The starting design is a 71-residue minibinder that lays three strands and a helix against a bacterial transcriptional regulator of the GntR family.

Target sequence: MAIIDYQDGRPIYEQIVDYYKHLILIGALEEDAQMPSVRNLAMELSTNPNTVQKAFMELERQGFIYTVKGRGNFVKNNQSLKQERQEELTDQLVELLQEAKRLDMNLDALVTRALERTGK

Starting design: SMLERVAKRLNELLPGVNVTVESYTDERYMAEFEDGGETYYALLKKEKAKTVEGIAKAFKNAFLAAKERQQ

Co-folded model of the target and the binder:
């Protein structure tokens, strides 16, 4: 999976932020896992190290990583952020189900179809 | 010491990798891995592992995961 999509209109640093934020929130990068170095990631992505550094500074500002001076960047405990995202998803689903109810849809059938499409 | 025994065990489990281990904070150990000119670090909460073998296996897994992510 490519970290950067050049056909995406967003700045490269923002795409890097979103990629790692996603990995951290879904648990693919666990607490205290080491992030790649700025230099190595910049080389891998063929981008300016300052762009990667900007992305890592933003991830740290948002609370997804922390810096150990001289040693690199590491994934931060994101349990509260993960819980907040889970609640946000629940609220969004409720809004969708309320709209479906106003359209007189069968909610059980709707949810069943949705689960089938996620591969469950 | 316990940490010297952990480092020795890790050197056995990871041939060709030079490993040192320290007590980094009250809550965490840190290991440094020198492998083929690259340096990797891992952190481990002290509460997660209490034995030499448990700590070594946790650090081994952290190192291998970090190496895979950088390749």
């Amino acid at each position: 999976m490519a970290i950067i999509d050049y056909q995406d209109g967003r700045p490269i640093y923002e795409q890097i932020v979103d990629y790692y934020k996603h990995l951290i929130l879904i648990g693919a990068l666990e607490e205290d896992a080491q992030m790649p170095s700025v230099r190595n990631l910049a080389m891998e992505l063929s981008t300016n190290p300052n762009t990667v550094q900007k992305a890592f500074m933003e991830l740290e500002r948002q609370g997804f990583i922390y810096t150990v001076k001289g040693r690199g960047n590491f994934v931060k405990n994101n349990q509260s952020l993960k819980q907040e995202r889970q609640e946000e998803l629940t609220d969004q689903l409720v809004e969708l189900l309320q709209e479906a109810k106003r359209l007189d849809m069968n909610l059980d059938a709707l949810v069943t179809r949705a689960l089938e499409r996620t591969g469950k | 010491s316990m940490l010297e025994r952990v480092a020795k065990r890790l050197n056995e489990l990871l041939p060709g990798v030079n490993v040192t281990v320290e007590s980094y904070t009250d809550e965490r150990y840190m290991a440094e891995f020198e492998d083929g000119g690259e340096t990797y670090y891992a952190l481990l909460k002290k509460e997660k592992a209490k034995t030499v073998e448990g700590i070594a296996k946790a650090f081994k897994n952290a190192f291998l995961a970090a190496k895979e992510r950088q390749q």

From the binder's strands, E22, Y24, M30, Y41 and L43 meet a target patch around Y66, V68, R71 and F74, while R28 and K45 face the acidic loop residues E31 and D32. From its second helix, R69 and Q70 reach the target's L29, Q34, P36 and N40.

All effects come from comparing computed models of the complex, so neither structures nor outcomes are measured. Each round makes one replacement in the reference, the best design so far.

What does L43P do in the binder's third strand, where leucine rests against the target's D32, Y66 and F74?

The design ranks better and becomes the reference. Proline keeps D32 and F74 but leaves Y66. Elsewhere, binder K45 settles against target E31, and binder Q70 loses its hydrogen bond to target N40. The compact ring may let the surfaces sit closer, though proline also constrains the backbone.

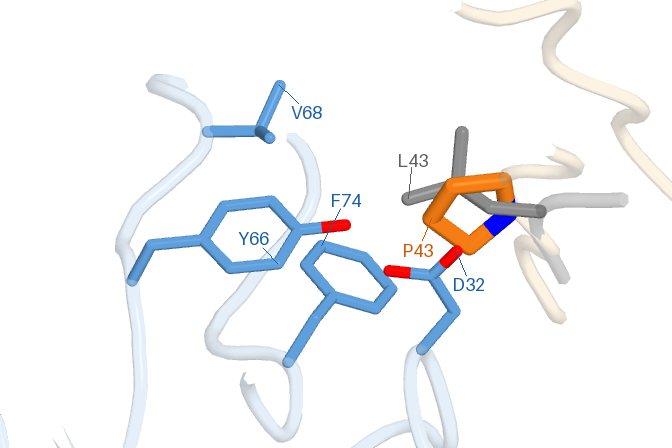
L43P beside target D32, Y66, V68 and F74, with the old side chain gray, the new one orange and target residues blue. The close-ups each come from a single predicted structure, whose polar contacts are dashed; the description keeps to bonds found in a majority of the models.

How does E22L fare in the first strand, where glutamate forms a salt bridge with the target's R71?

It ranks far worse, and the binder can no longer be placed reliably. Leucine cannot pair with arginine's positive charge, so the salt bridge is probably an anchor.

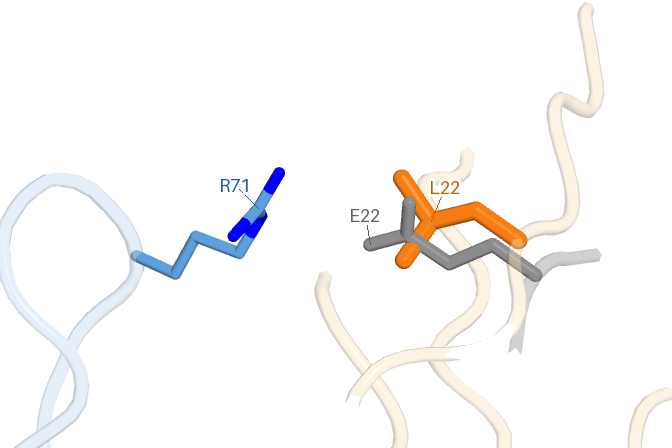
E22L with the target's R71.

What comes of M30L in the second strand, where methionine lies against the target's V68 and R71?

Predicted affinity falls. Leucine touches only R71, and binder R69 shifts from target L29 to A33. Leucine's particular shape may fit poorly here, but the contacts do not single out a cause.

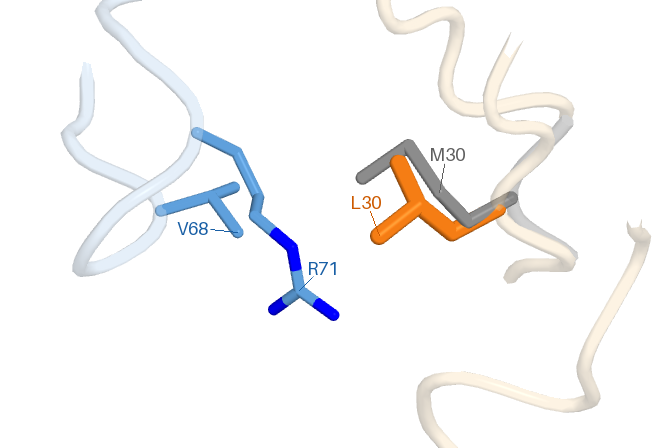
M30L near target V68 and R71.

What happens with Y41Q, at a third-strand tyrosine that contacts the target's R71 and F74 and makes a backbone hydrogen bond with its Q34?

The variant scores far below the reference, with no dependable model of the complex. Glutamine probably cannot replace the broad aromatic face, which suits both a neighboring phenylalanine and the flat, charged end of an arginine.

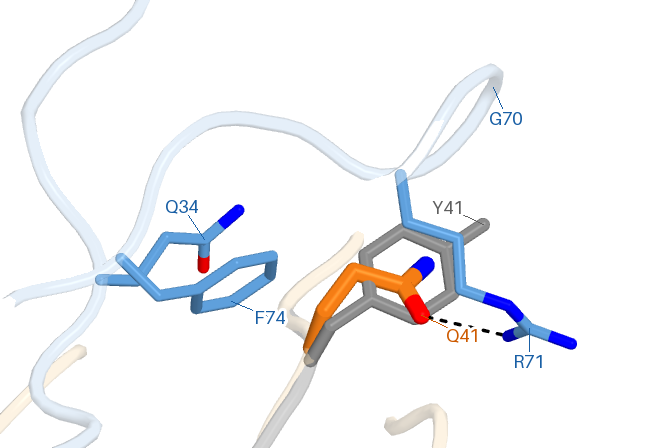
Y41Q among target Q34, G70, R71 and F74.

How does the design respond to K45Y, where the third-strand lysine lies along the target's E31 and forms a salt bridge with it?

Predicted binding is greatly reduced, and the binder's position becomes uncertain. A bulky, neutral ring likely suits this acidic loop much less than a flexible, positively charged chain.

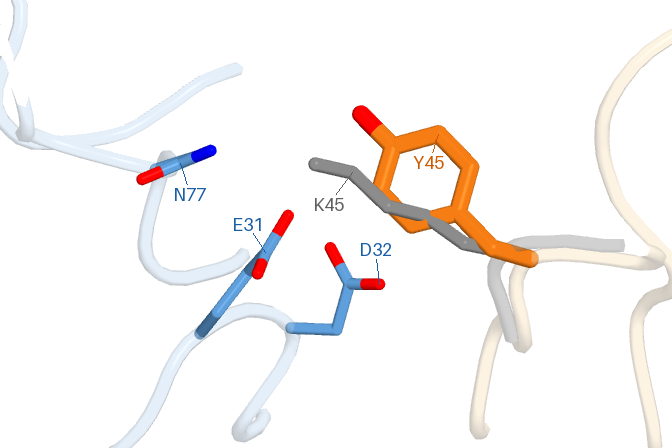
K45Y facing target E31, D32 and N77.

What about P43A, which exchanges the proline touching the target's D32 and F74 for alanine?

This ranks far worse, leaving no trustworthy arrangement of the two chains. Since both leucine and proline are accommodated, a lone methyl group may be too small to fill the space.

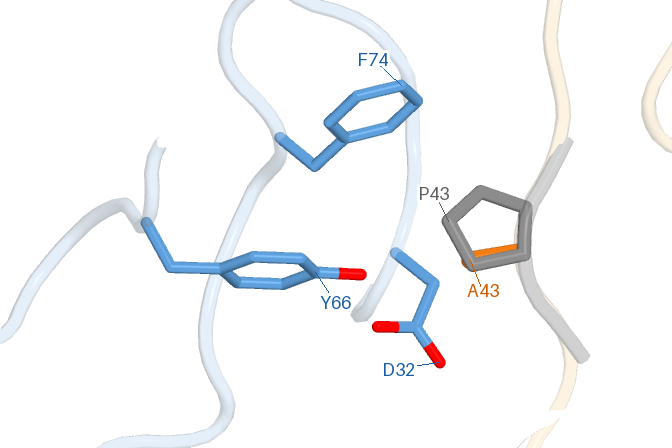
P43A next to target D32, Y66 and F74.

What is the effect of R69K in the second helix, where arginine leans on the target's L29?

It scores below the reference. Lysine keeps both the charge and the L29 contact, so the contacts leave the drop unexplained. Arginine's broader tip, with more hydrogen-bond donors, may suit the nearby loop backbone.

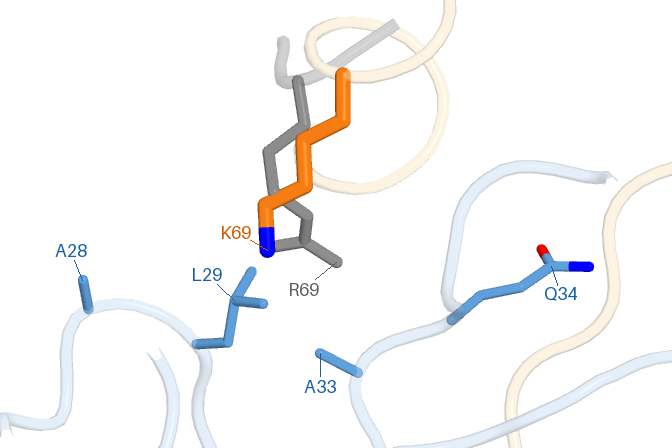
R69K alongside target A28, L29, A33 and Q34.

Where does P43F lead, with phenylalanine in place of the proline against the target's D32 and F74?

Predicted affinity falls sharply, and no convincing binding position emerges. The large ring probably crowds the site. Taken with alanine, leucine and proline, this suggests a space sized for a medium, nonpolar side chain.

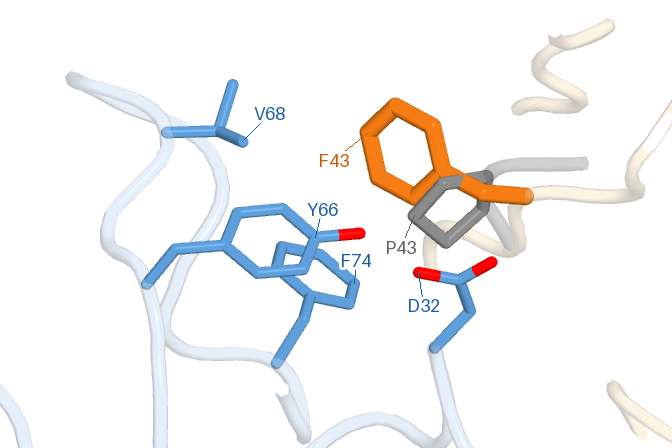
P43F amid target D32, Y66, V68 and F74.

What does Q70L do in the second helix, where glutamine has no consistent target contact in the current reference?

The design ranks far better, and the replacement is carried forward with L43P. Leucine nestles against the target's Q34 and P36. It likely buries nonpolar surface on the proline ring and the carbon stem of Q34, a setting less suited to a polar amide.

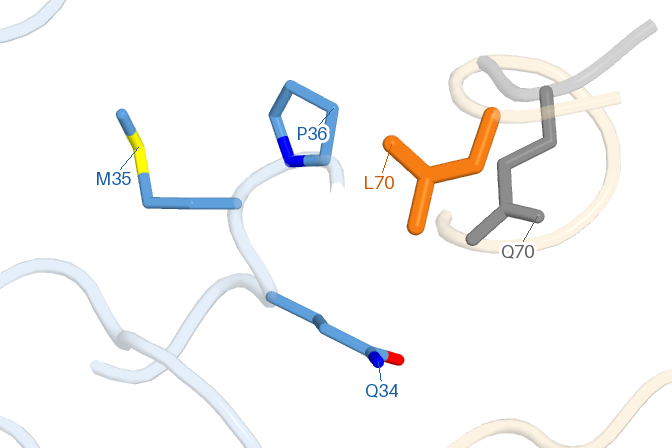
Q70L near target Q34, M35 and P36.

How does Y41F compare, removing the hydroxyl from the tyrosine that meets the target's Q34, R71 and F74?

Predicted binding is essentially unchanged, and the reference keeps tyrosine. Phenylalanine preserves the backbone hydrogen bond and both ring contacts. Set beside the glutamine result, this points to the aromatic ring as the part that matters.

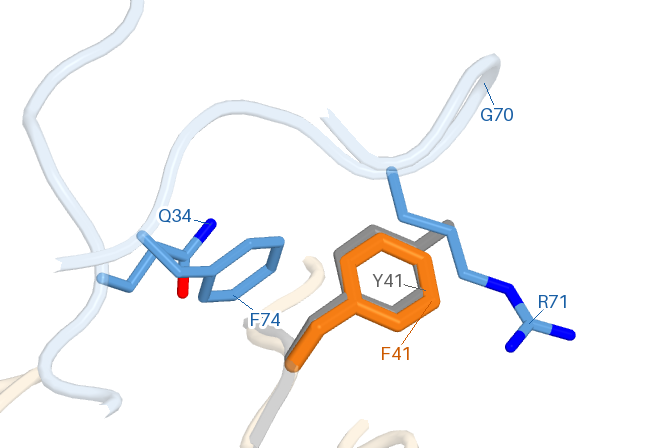
Y41F with target Q34, G70, R71 and F74.

What follows from A66N, at a second-helix alanine with no lasting contact to the target?

Predicted binding is improved, and asparagine joins the reference. It touches the target's Q34 and forms a hydrogen bond to that residue's backbone. The short amide apparently reaches a polar partner that alanine cannot use.

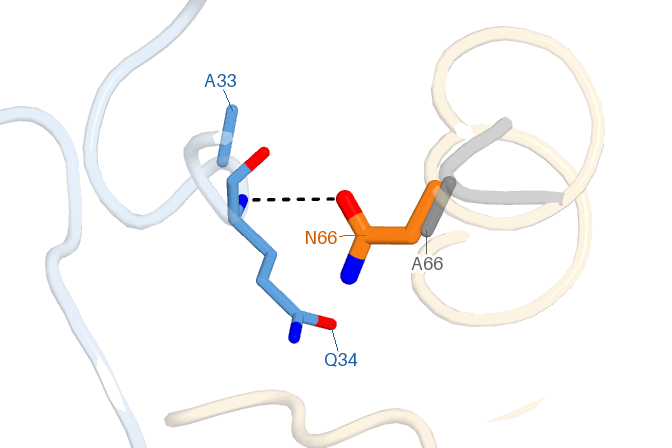
A66N beside target A33 and Q34.

What happens with T25S, at a first-strand threonine that makes no regular contact with the target?

It ranks about level with the reference and is not kept. Serine also stays clear of the target, so the missing methyl group presumably matters little to the interface.

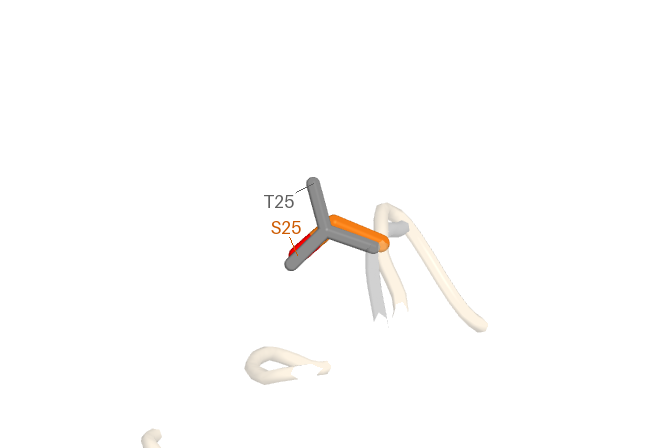
T25S, with no target residue close enough to draw.

How does Y41F fare now that binder N66 is present, with the tyrosine still engaging the target's Q34, R71 and F74?

Again it scores about the same, and tyrosine stays. Phenylalanine holds all three contacts, so the hydroxyl seems dispensable in this background too.

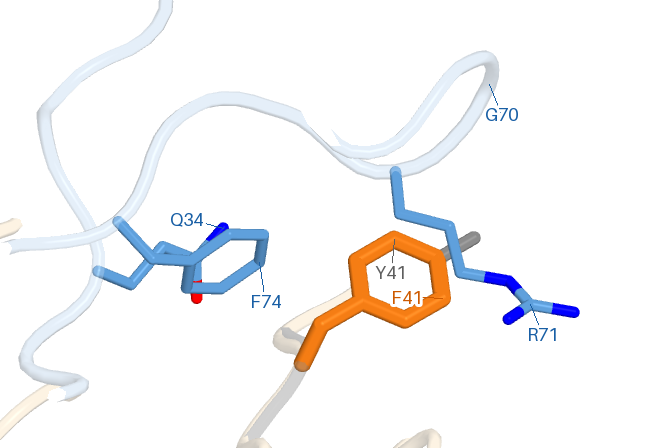
Y41F shown again with target Q34, G70, R71 and F74.

What comes of L70M, where the helix leucine sits against the target's Q34 and P36?

The design ranks worse. Methionine touches the same two residues, but binder R69 loses a hydrogen bond it makes to the target's Q34 backbone in the reference. The longer, more flexible chain may seat the helix less precisely, so being nonpolar is probably only part of what leucine offers.

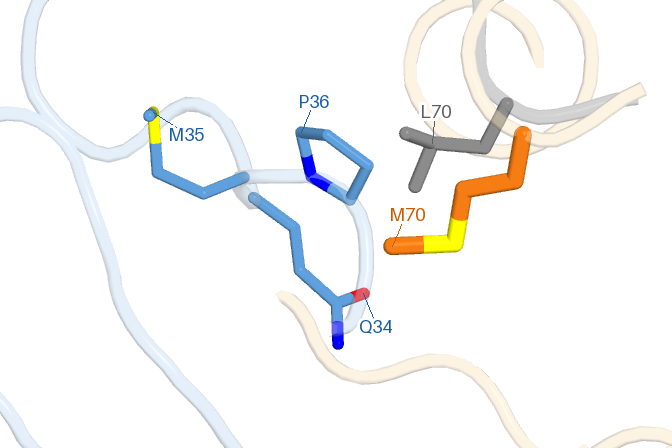
L70M next to target Q34, M35 and P36.

How does M30I turn out, with isoleucine replacing the methionine that spans the target's V68 and R71?

Predicted affinity holds roughly steady, and methionine remains. Isoleucine touches only R71, just as leucine does, so losing V68 cannot alone explain leucine's poorer result. Isoleucine's branching near the backbone, generally favorable in strands, may make the difference.

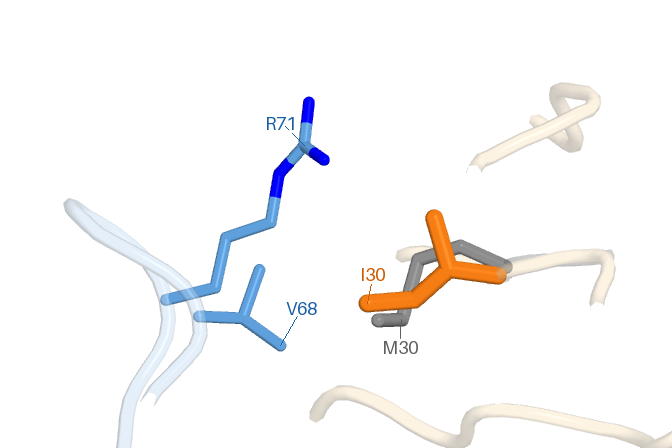
M30I near target V68 and R71.

What does Y24F do in the first strand, where tyrosine lies on the target's V68?

It ranks alongside the reference and is not adopted. Phenylalanine keeps the V68 contact, which suggests that the ring does the work and the hydroxyl adds little.

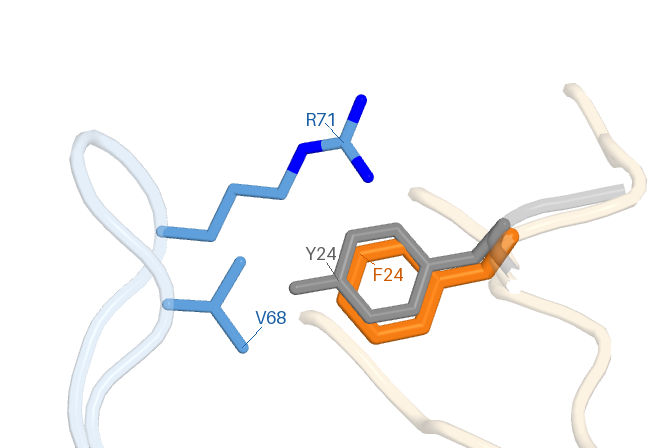
Y24F with target V68 and R71.

The best design overall carries L43P, A66N and Q70L. It ranks far better than the start, and its interface is predicted with confidence.

Final design: SMLERVAKRLNELLPGVNVTVESYTDERYMAEFEDGGETYYAPLKKEKAKTVEGIAKAFKNAFLANKERLQ

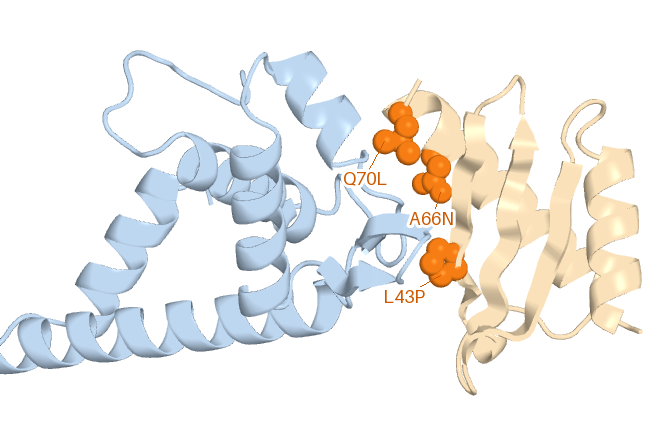
The whole final complex, with the target pale blue, the binder pale orange and side chains that differ from the start as orange spheres.

What, then, does this target want from a binder?

Around the target's V68, R71 and F74, the predictions favor an acidic side chain at binder position 22 and an aromatic ring at 41. Tyrosine and phenylalanine serve about equally at 41 and at 24, as do methionine and isoleucine at 30. Position 43 does best with a medium, nonpolar residue, proline ahead of leucine.

At the target's E31 and D32, the models favor positive charge, supplied by binder K45 and by R28, whose role is untested by replacement. Along the target loop from L29 to P36, they favor asparagine at binder position 66 to bond with the Q34 backbone, arginine at 69, and leucine at 70 to cover Q34 and P36.

The predictions argue most strongly against giving up the charge at 22 or 45, losing the ring at 41, or making 43 very small or bulky. Even the conservative choices of leucine at 30, lysine at 69 and methionine at 70 lower predicted binding, so shape appears to count as well as chemical class.